# Fitting a nanobody to the charged helices of EspC

How does a binder grip a helical surface crowded with charges of both signs? Charged groups give up favorable contacts with water when buried, so they need suitable partners, while nonpolar side chains must find room among them. This is the problem posed by our site on EspC, an excreted virulence factor of the type VII (ESX) secretion system of Actinomycetes.

The target sequence, possibly a single domain of the protein: MKELTVITDSLRDEAHKWLTLSDRVAAIKTATEQLTLDASAFFVGDCTTAVHAKAYRDFHSFMVTIFTGAVTEFEQVGGALRHIADEYDRADEVISLDLNKIYSA

The starting nanobody (VHH): QVQLVESGGGLVQVGGSLRLSCVVSGSDFDFSLVGWYRQAPGKRREMVADIRPNGSTNYAGSVKGRFTISRDNAKKTSYLQMNNVKPEDTGVYYCRLYDWPSYWGQGTQVTVSS

Backbone model:
Amino acid sequence: MKELTVITDSLRDEAHKWLTLSDRVAAIKTATEQLTLDASAFFVGDCTTAVHAKAYRDFHSFMVTIFTGAVTEFEQVGGALRHIADEYDRADEVISLDLNKIYSA
Amino acid sequence: QVQLVESGGGLVQVGGSLRLSCVVSGSDFDFSLVGWYRQAPGKRREMVADIRPNGSTNYAGSVKGRFTISRDNAKKTSYLQMNNVKPEDTGVYYCRLYDWPSYWGQGTQVTVSS
């Protein structure tokens, strides 16, 4: 009972950290997406300019993709930890386990 | 430099209502998860509710349906509306700002009396 409660509280704390990280990256992603409006004035008329415009678009798309993936992954980790904590709370009445050994090993 | 100041605590009758406030300064409040915790005498500090920057909320089972957490990013403030309070809601209520490191307020006492 006491050991299970401590582990569940630790899982919730970790869940909150991952969700906070996801929310912070989501803000960065939003800011990055807004830069497309600034870059929409691509010049077409010389090969060097066209190469720079394409390189920017490719890099921008890559960064948006990376941030999108990070937001999703961090959300999934935080959500999974919260879900596990909720499942342990539901099982608490039936099982008395030393979950410290499971987590500290 | 980061400060969290809780207020709104006090004495409340069973079944009554109380609204707690947590004003945050010196931080990136708009992008941080805010949690409310409580500690009754002789018990461990427990989570009560949390709210994400986008407004998504989560509640402990013991307060679900009775308490409502909210935030006002313009005022850098989180609120905990406590309705239909019970004797077991007595304790010191803390707000927490999830950052690296996390920050805690000083706490505000809530006492539920019959």
């Amino acid at each position: 009972m006491k050991e299970l409660t401590v582990i569940t509280d630790s899982l919730r704390d970790e869940a909150h950290k991952w969700l906070t990280l996801s929310d912070r990256v989501a803000a960065i992603k939003t800011a990055t997406e807004q830069l497309t409006l600034d870059a929409s004035a691509f010049f077409v008329g010389d090969c060097t300019t066209a190469v720079h415009a394409k390189a920017y678009r490719d890099f921008h798309s890559f960064m948006v993709t990376i941030f999108t993936g990070a937001v999703t992954e961090f959300e999934q980790v935080g959500g999974a930890l919260r879900h596990i904590a909720d499942e342990y709370d539901r099982a608490d009445e039936v099982i008395s386990l030393d979950l410290n050994k499971i987590y500290s090993a | 430099q980061v400060q969290l100041v809780e207020s709104g605590g006090g004495l409340v009758q069973v079944g009554g209502s109380l609204r707690l406030s947590c004003v945050v300064s010196g931080s990136d409040f708009d992008f941080s998860l805010v949690g409310w915790y409580r500690q009754a005498p002789g018990k461990r500090r427990e989570m009560v509710a949390d709210i994400r920057p986008n407004g998504s909320t989560n509640y402990a089972g013991s307060v679900k349906g009775r308490f409502t957490i909210s935030r006002d990013n313009a005022k850098k403030t989180s609120y905990l509306q406590m309705n239909n309070v019970k004797p077991e809601d007595t304790g010191v209520y803390y707000c927490r700002l999830y950052d690296w490191p996390s920050y805690w307020g000083q706490g505000t006492q809530v006492t539920v009396s019959s």

Residues are numbered sequentially along each chain, without an antibody numbering scheme. All structures are computed, as is every verdict on whether a change strengthens, weakens or maintains binding; nothing is measured.

In the starting model, the binder's CDR1 loop lies against the target's His16, Leu19, Arg24 and Ala27. CDR2 reaches target residues including Asp23, Glu75 and Arg82, and CDR3 meets a stretch from Asp13 to Arg24. Each mutant is made from the baseline, the best design so far, and compared with it.

## The loops around the target's Asp23 and Arg24

The mutant with aspartate in place of Phe31 (CDR1) and valine in place of Arg52 (CDR2) is predicted to fall far short of the baseline. In the baseline, Phe31 rests against the target's Arg24 and Ala27, while Arg52 lies on the target's Leu19 and forms salt bridges with its Asp23 and Glu75. The mutant cannot be placed reliably. Leaving those carboxylates without a positive partner is a plausible cause, but the changes are not separated.

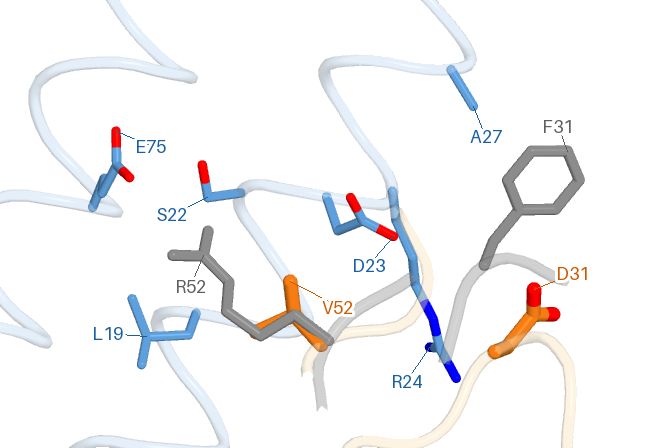
Aspartate in place of Phe31 and valine in place of Arg52 near the target's Asp23, Arg24 and Glu75, with old side chains gray, new ones orange and target residues blue. These views use one predicted model apiece and draw its polar contacts as dashes; some don't hold up in repeat predictions, and the text doesn't count them.

Try isoleucine in place of Phe31, and binding holds steady in the model. Isoleucine no longer packs on the target's Ala27, but keeps both the packing and the backbone hydrogen bond with its Arg24. The aromatic ring appears dispensable, and the baseline stays.

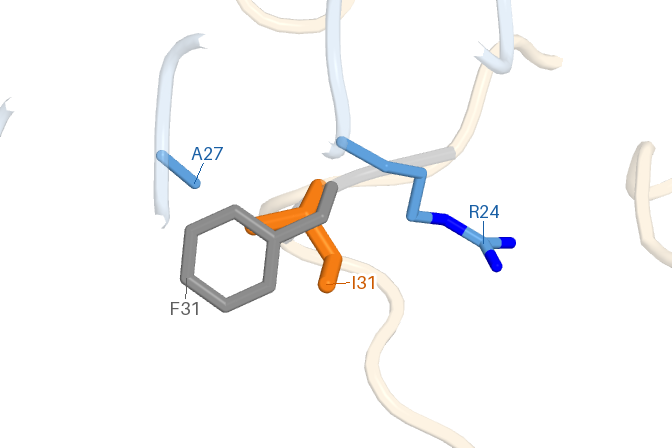
Isoleucine in place of Phe31, beside the target's Arg24 and Ala27.

I read tyrosine in place of Arg52, with valine in place of Tyr98 (CDR3), as a large predicted loss. Tyr98 ordinarily hydrogen-bonds to the target's His16 and packs on His16 and Thr20. Valine cannot make that side-chain bond, and tyrosine cannot supply Arg52's charge. With no dependable model of the complex, either change could be responsible.

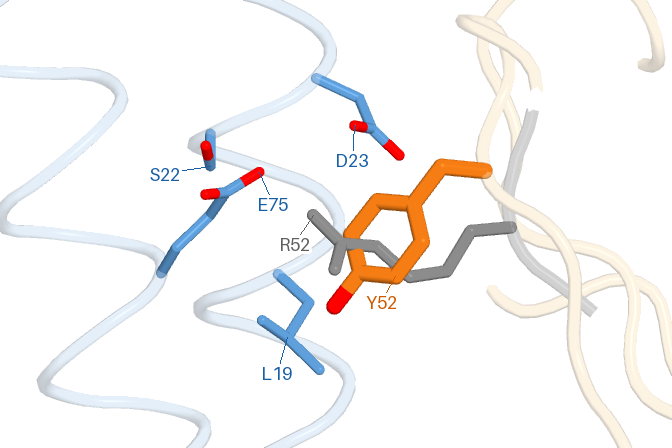
Tyrosine in place of Arg52, near the target's Leu19, Asp23 and Glu75.

With alanine in place of Phe31 and aspartate in place of Ser32, predicted binding parallels the baseline, which we keep. Alanine only grazes the target, while aspartate turns serine's hydrogen bond with the target's Arg24 into a salt bridge. Better charge pairing may offset lost packing, or neither may matter much.

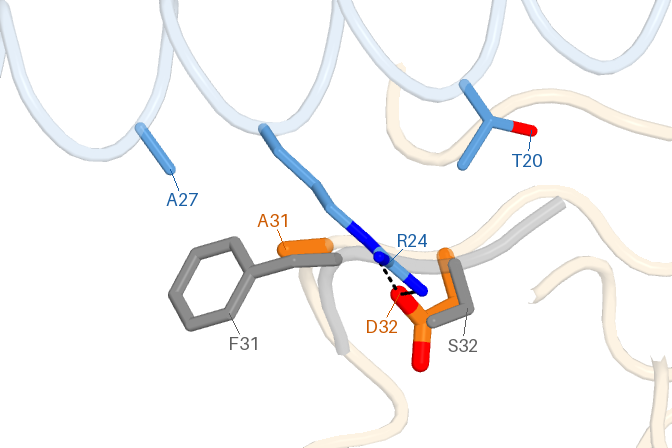
Alanine in place of Phe31 and aspartate in place of Ser32, near the target's Thr20, Arg24 and Ala27.

## CDR3 and CDR1 along the helix bearing His16

Put glutamate in place of Asp99 and tyrosine in place of Trp100, both in CDR3, and modelled binding drops. In the baseline, Asp99 pairs with the target's Arg24 and Trp100 packs on its Lys17. The changes lengthen the acid and shrink the ring, but the mutant's position is too uncertain to show which matters.

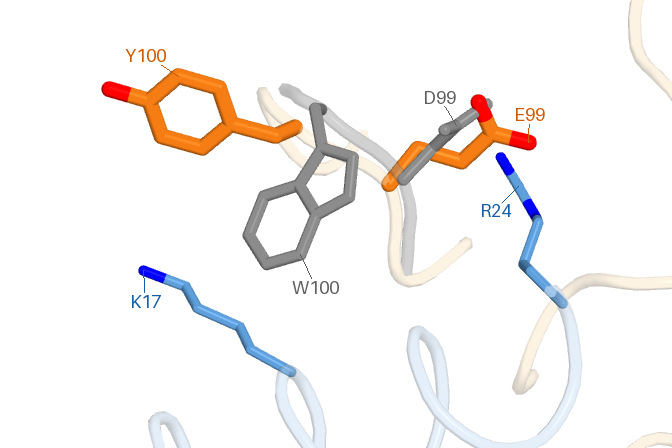
Glutamate in place of Asp99 and tyrosine in place of Trp100, overlaid on the baseline pose near the target's Lys17 and Arg24.

To my eye, valine in place of Leu33 (CDR1), with glutamate in place of Tyr98, is a severe loss for predicted binding. Both original residues pack on the target's His16, and Leu33 also covers its Leu19. No convincing arrangement emerges for the mutant. Shortening one side chain and charging the other may spoil this shared packing.

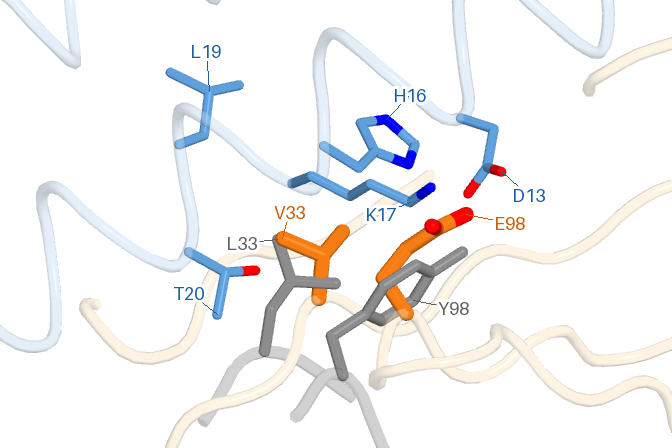
Valine in place of Leu33 and glutamate in place of Tyr98, near the target's Asp13, His16, Leu19 and Thr20.

The mutant with isoleucine in place of Leu33 and glutamate in place of Asp99 is predicted to match the baseline, and is not carried forward. Isoleucine keeps the target's His16 but loses its Leu19, and glutamate finds no lasting partner. The binder's Phe31 also stops packing on the target's Arg24, and Tyr98 loses its hydrogen bond to His16. Since Glu99 is tolerated here, Tyr100 becomes the likelier cause of the earlier drop.

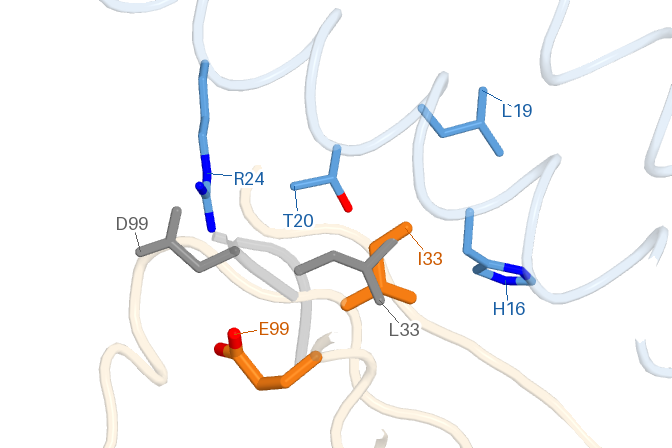
Isoleucine in place of Leu33 and glutamate in place of Asp99, near the target's His16, Leu19 and Arg24.

## CDR2 and the target's acidic residues

With histidine in place of Asn58 (CDR2) and lysine in place of Arg96 (CDR3), binding rises in the model. Histidine keeps asparagine's packing on the target's Arg82 and adds a hydrogen bond to its Asp86. Lysine preserves arginine's salt bridge with the target's Asp13. The added bond is an attractive explanation, though neither change is tested alone. Both enter the baseline.

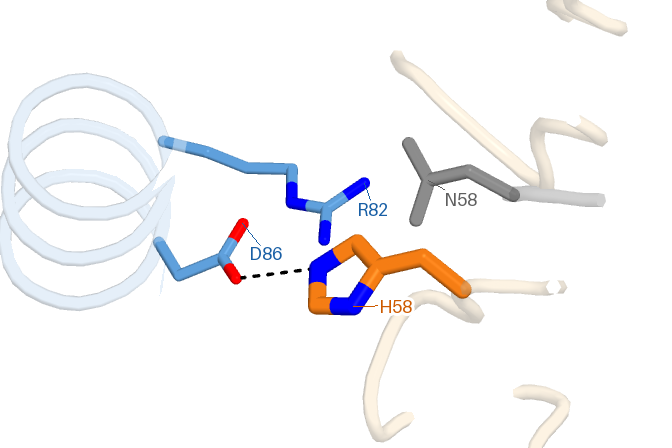
Histidine in place of Asn58, beside the target's Arg82 and Asp86.

As I see it, tyrosine in place of Arg52, with histidine in place of Pro53, is a heavy predicted loss. Both original residues engage the target's Asp23, arginine by charge and proline by packing, and the mutant has no trustworthy placement. Removing proline may loosen the loop, but the recurring feature of such large losses is the removal of Arg52.

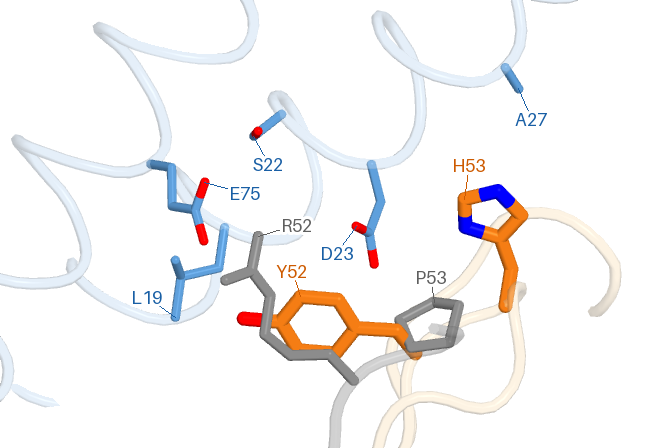
Tyrosine in place of Arg52 and histidine in place of Pro53, near the target's Leu19, Asp23 and Glu75.

## The surface from the target's Asp13 to Ala27

The mutant with leucine in place of Phe31 and tryptophan in place of Tyr98 is predicted to outperform the baseline, and replaces it. Leucine keeps the backbone hydrogen bond to the target's Arg24 but lacks phenylalanine's packing. Tryptophan gives up tyrosine's hydrogen bond to the target's His16 and packs on both His16 and Asp13. The broader ring may help, although the contacts do not clearly explain the gain.

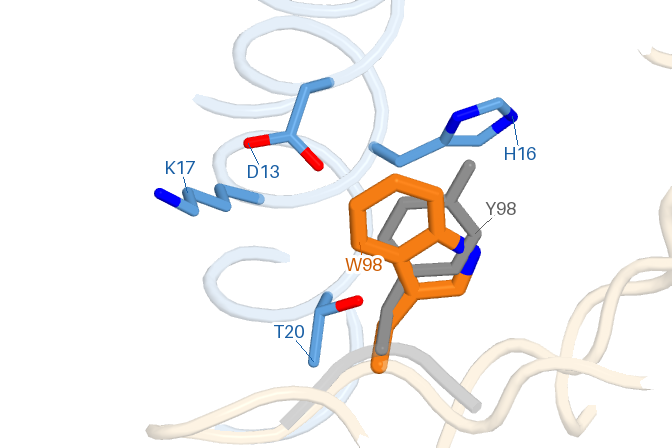
Tryptophan in place of Tyr98, near the target's Asp13, His16, Lys17 and Thr20.

Try aspartate in place of Leu33, and computed binding falls. Aspartate still touches the target's His16 and even hydrogen-bonds to it, but abandons Leu19 and sits near the target's negative Asp23. The binder's Leu31 and Ser32 lose their hydrogen bonds to the target's Arg24, and new bonds from its Arg44 and Arg52 apparently do not compensate. Charge repulsion and lost nonpolar packing are likely causes.

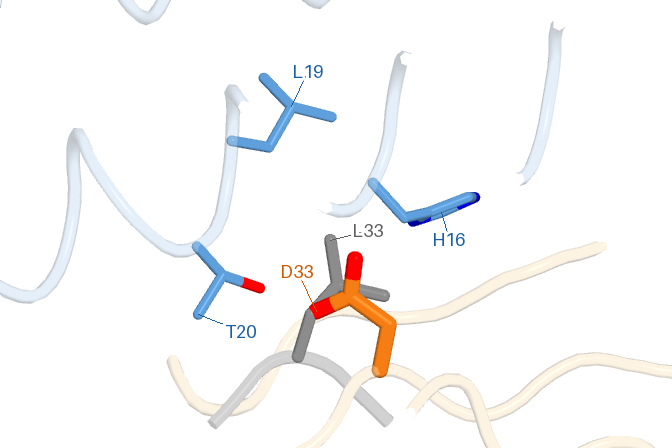
Aspartate in place of Leu33, near the target's His16, Leu19 and Thr20.

I count isoleucine in place of Arg52, with proline in place of Asp99, as a major loss for predicted binding. Neither newcomer can maintain the old salt bridges, from Arg52 to the target's Asp23 and Glu75 and from Asp99 to its Arg24. Proline may also distort CDR3, and the complex cannot be modelled with confidence. Again the loss of Arg52 is suspect.

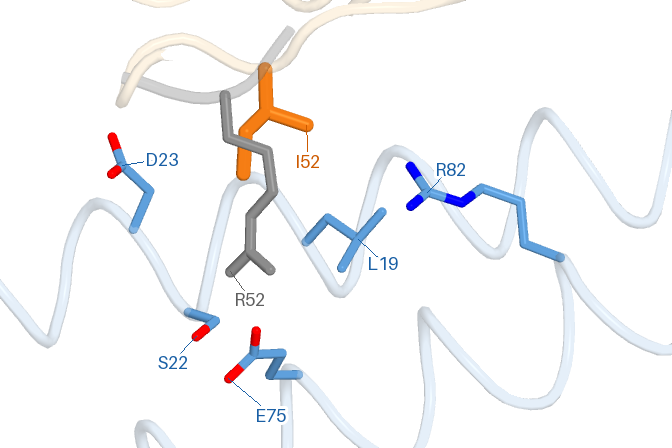
Isoleucine in place of Arg52, near the target's Leu19, Asp23, Glu75 and Arg82.

The mutant with glutamate in place of Trp100 underperforms the baseline in the prediction. Tryptophan by now spreads across the target's Lys17, Thr20 and Leu21, whereas glutamate offers only a salt bridge to Lys17. The binder's Trp98 gains a hydrogen bond to the target's His16, but its Ser32, Leu33 and Asp50 lose contacts. An ion pair seems a poor exchange for broad packing here.

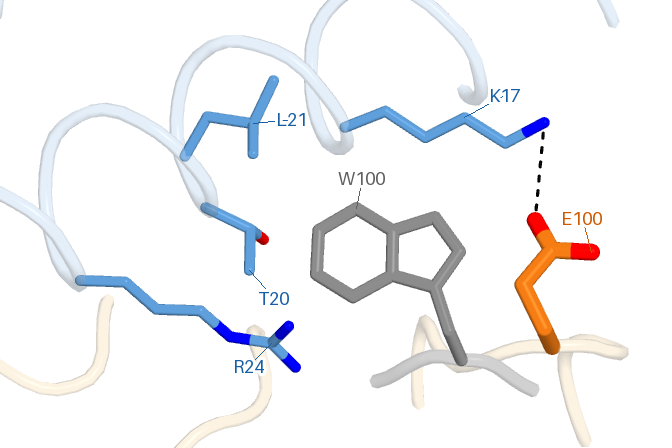
Glutamate in place of Trp100, near the target's Lys17, Thr20 and Leu21.

Put valine in place of Trp98, and modelled binding rises, giving a new baseline. Where tryptophan packs on the target's Asp13 and His16, valine fits against His16, Lys17 and Thr20. The binder's Leu31 now reaches the target's Ala27, the backbone of Leu33 hydrogen-bonds to Thr20, and Lys96 hydrogen-bonds to His16. The smaller side chain may let the loops settle closer. This also points to Tyr52 as the trouble in the earlier mutant containing Val98, though the background differs.

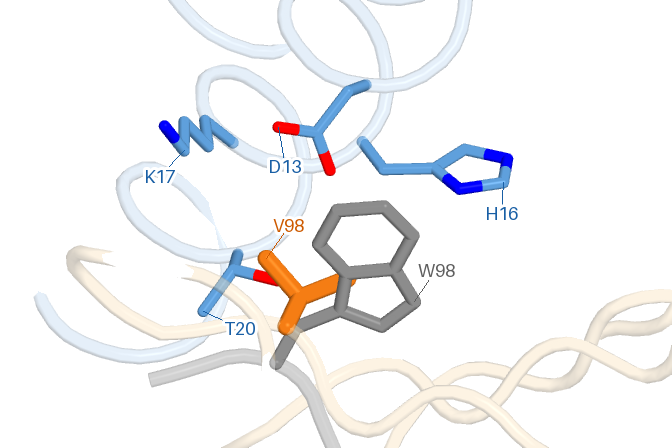
Valine in place of Trp98, near the target's Asp13, His16, Lys17 and Thr20.

## Charge pairing in CDR3 and CDR2

The way I see it, alanine in place of both Lys96 and Asp99 is a non-event for predicted binding, so the baseline stands. Ala96 loses lysine's links to the target's Asp13 and His16, and Ala99 merely brushes the target's Lys17 instead of pairing with its Arg24. Some packing by the binder's Leu31 and Tyr37 also disappears. The contacts would suggest a loss; perhaps these salt bridges barely repay the cost of displacing water.

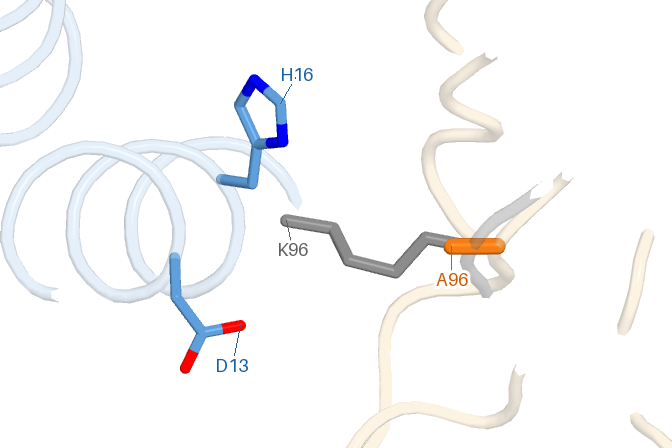
Alanine in place of Lys96, near the target's Asp13 and His16.

The mutant with glutamate in place of Trp100, now alongside Val98, is predicted to bind less well than the baseline. Glutamate packs on and pairs with the target's Lys17 but leaves its Thr20 and Leu21. The binder's Leu33 and Val98 also lose their contacts with Thr20, suggesting that the indole ring helps seat other residues.

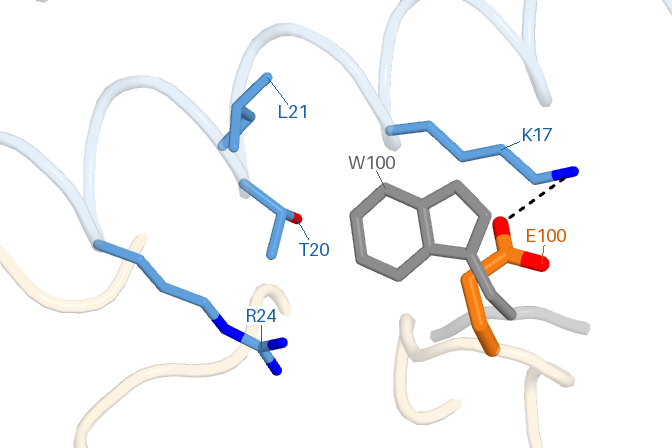
Glutamate in place of Trp100 in the Val98 background, near the target's Lys17, Thr20 and Leu21.

Try lysine in place of His58, and computed binding is about unchanged. Lysine keeps the packing on the target's Arg82 and converts the hydrogen bond with its Asp86 into a salt bridge. However, both Lys58 and the binder's Arg52 now lie close to the positive Arg82. Attraction and repulsion may cancel, and histidine stays.

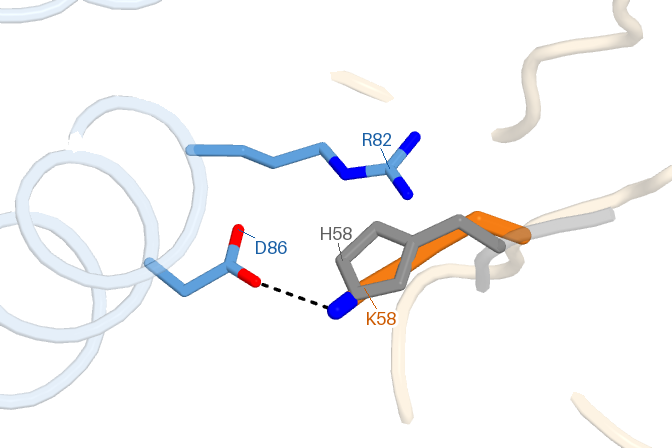
Lysine in place of His58, beside the target's Arg82 and Asp86.

## What this surface asks of a binder

The best design carries leucine in place of Phe31, histidine in place of Asn58, lysine in place of Arg96 and valine in place of Tyr98. It is predicted to bind far better than the starting nanobody, with moderate confidence in the modelled interface.

Its sequence: QVQLVESGGGLVQVGGSLRLSCVVSGSDFDLSLVGWYRQAPGKRREMVADIRPNGSTHYAGSVKGRFTISRDNAKKTSYLQMNNVKPEDTGVYYCKLVDWPSYWGQGTQVTVSS

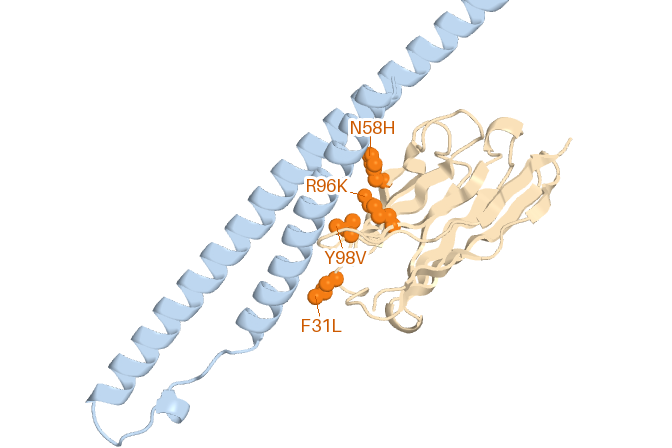
The whole final complex, with the target pale blue, the binder pale orange and side chains that differ from the start as orange spheres.

The predictions favor nonpolar packing along the target's helix from His16 to Leu21: leucine or possibly isoleucine at binder position 33, compact valine at 98 and broad tryptophan at 100. They also favor arginine at 52, facing the target's Asp23 and Glu75. Every mutant lacking it fares far worse, although each carries a second change.

At binder position 58, histidine or lysine can reach the target's Asp86. Position 31 accepts several nonpolar side chains, and the charges at 96 and 99 appear dispensable. The binder's Asp50 and framework residues Tyr37, Arg44 and Met47 also touch the target, but their importance is untested.

Above all, the predictions favor keeping Arg52 and avoiding acids at the packing positions 33 and 100, even where an acid would gain a hydrogen bond or salt bridge.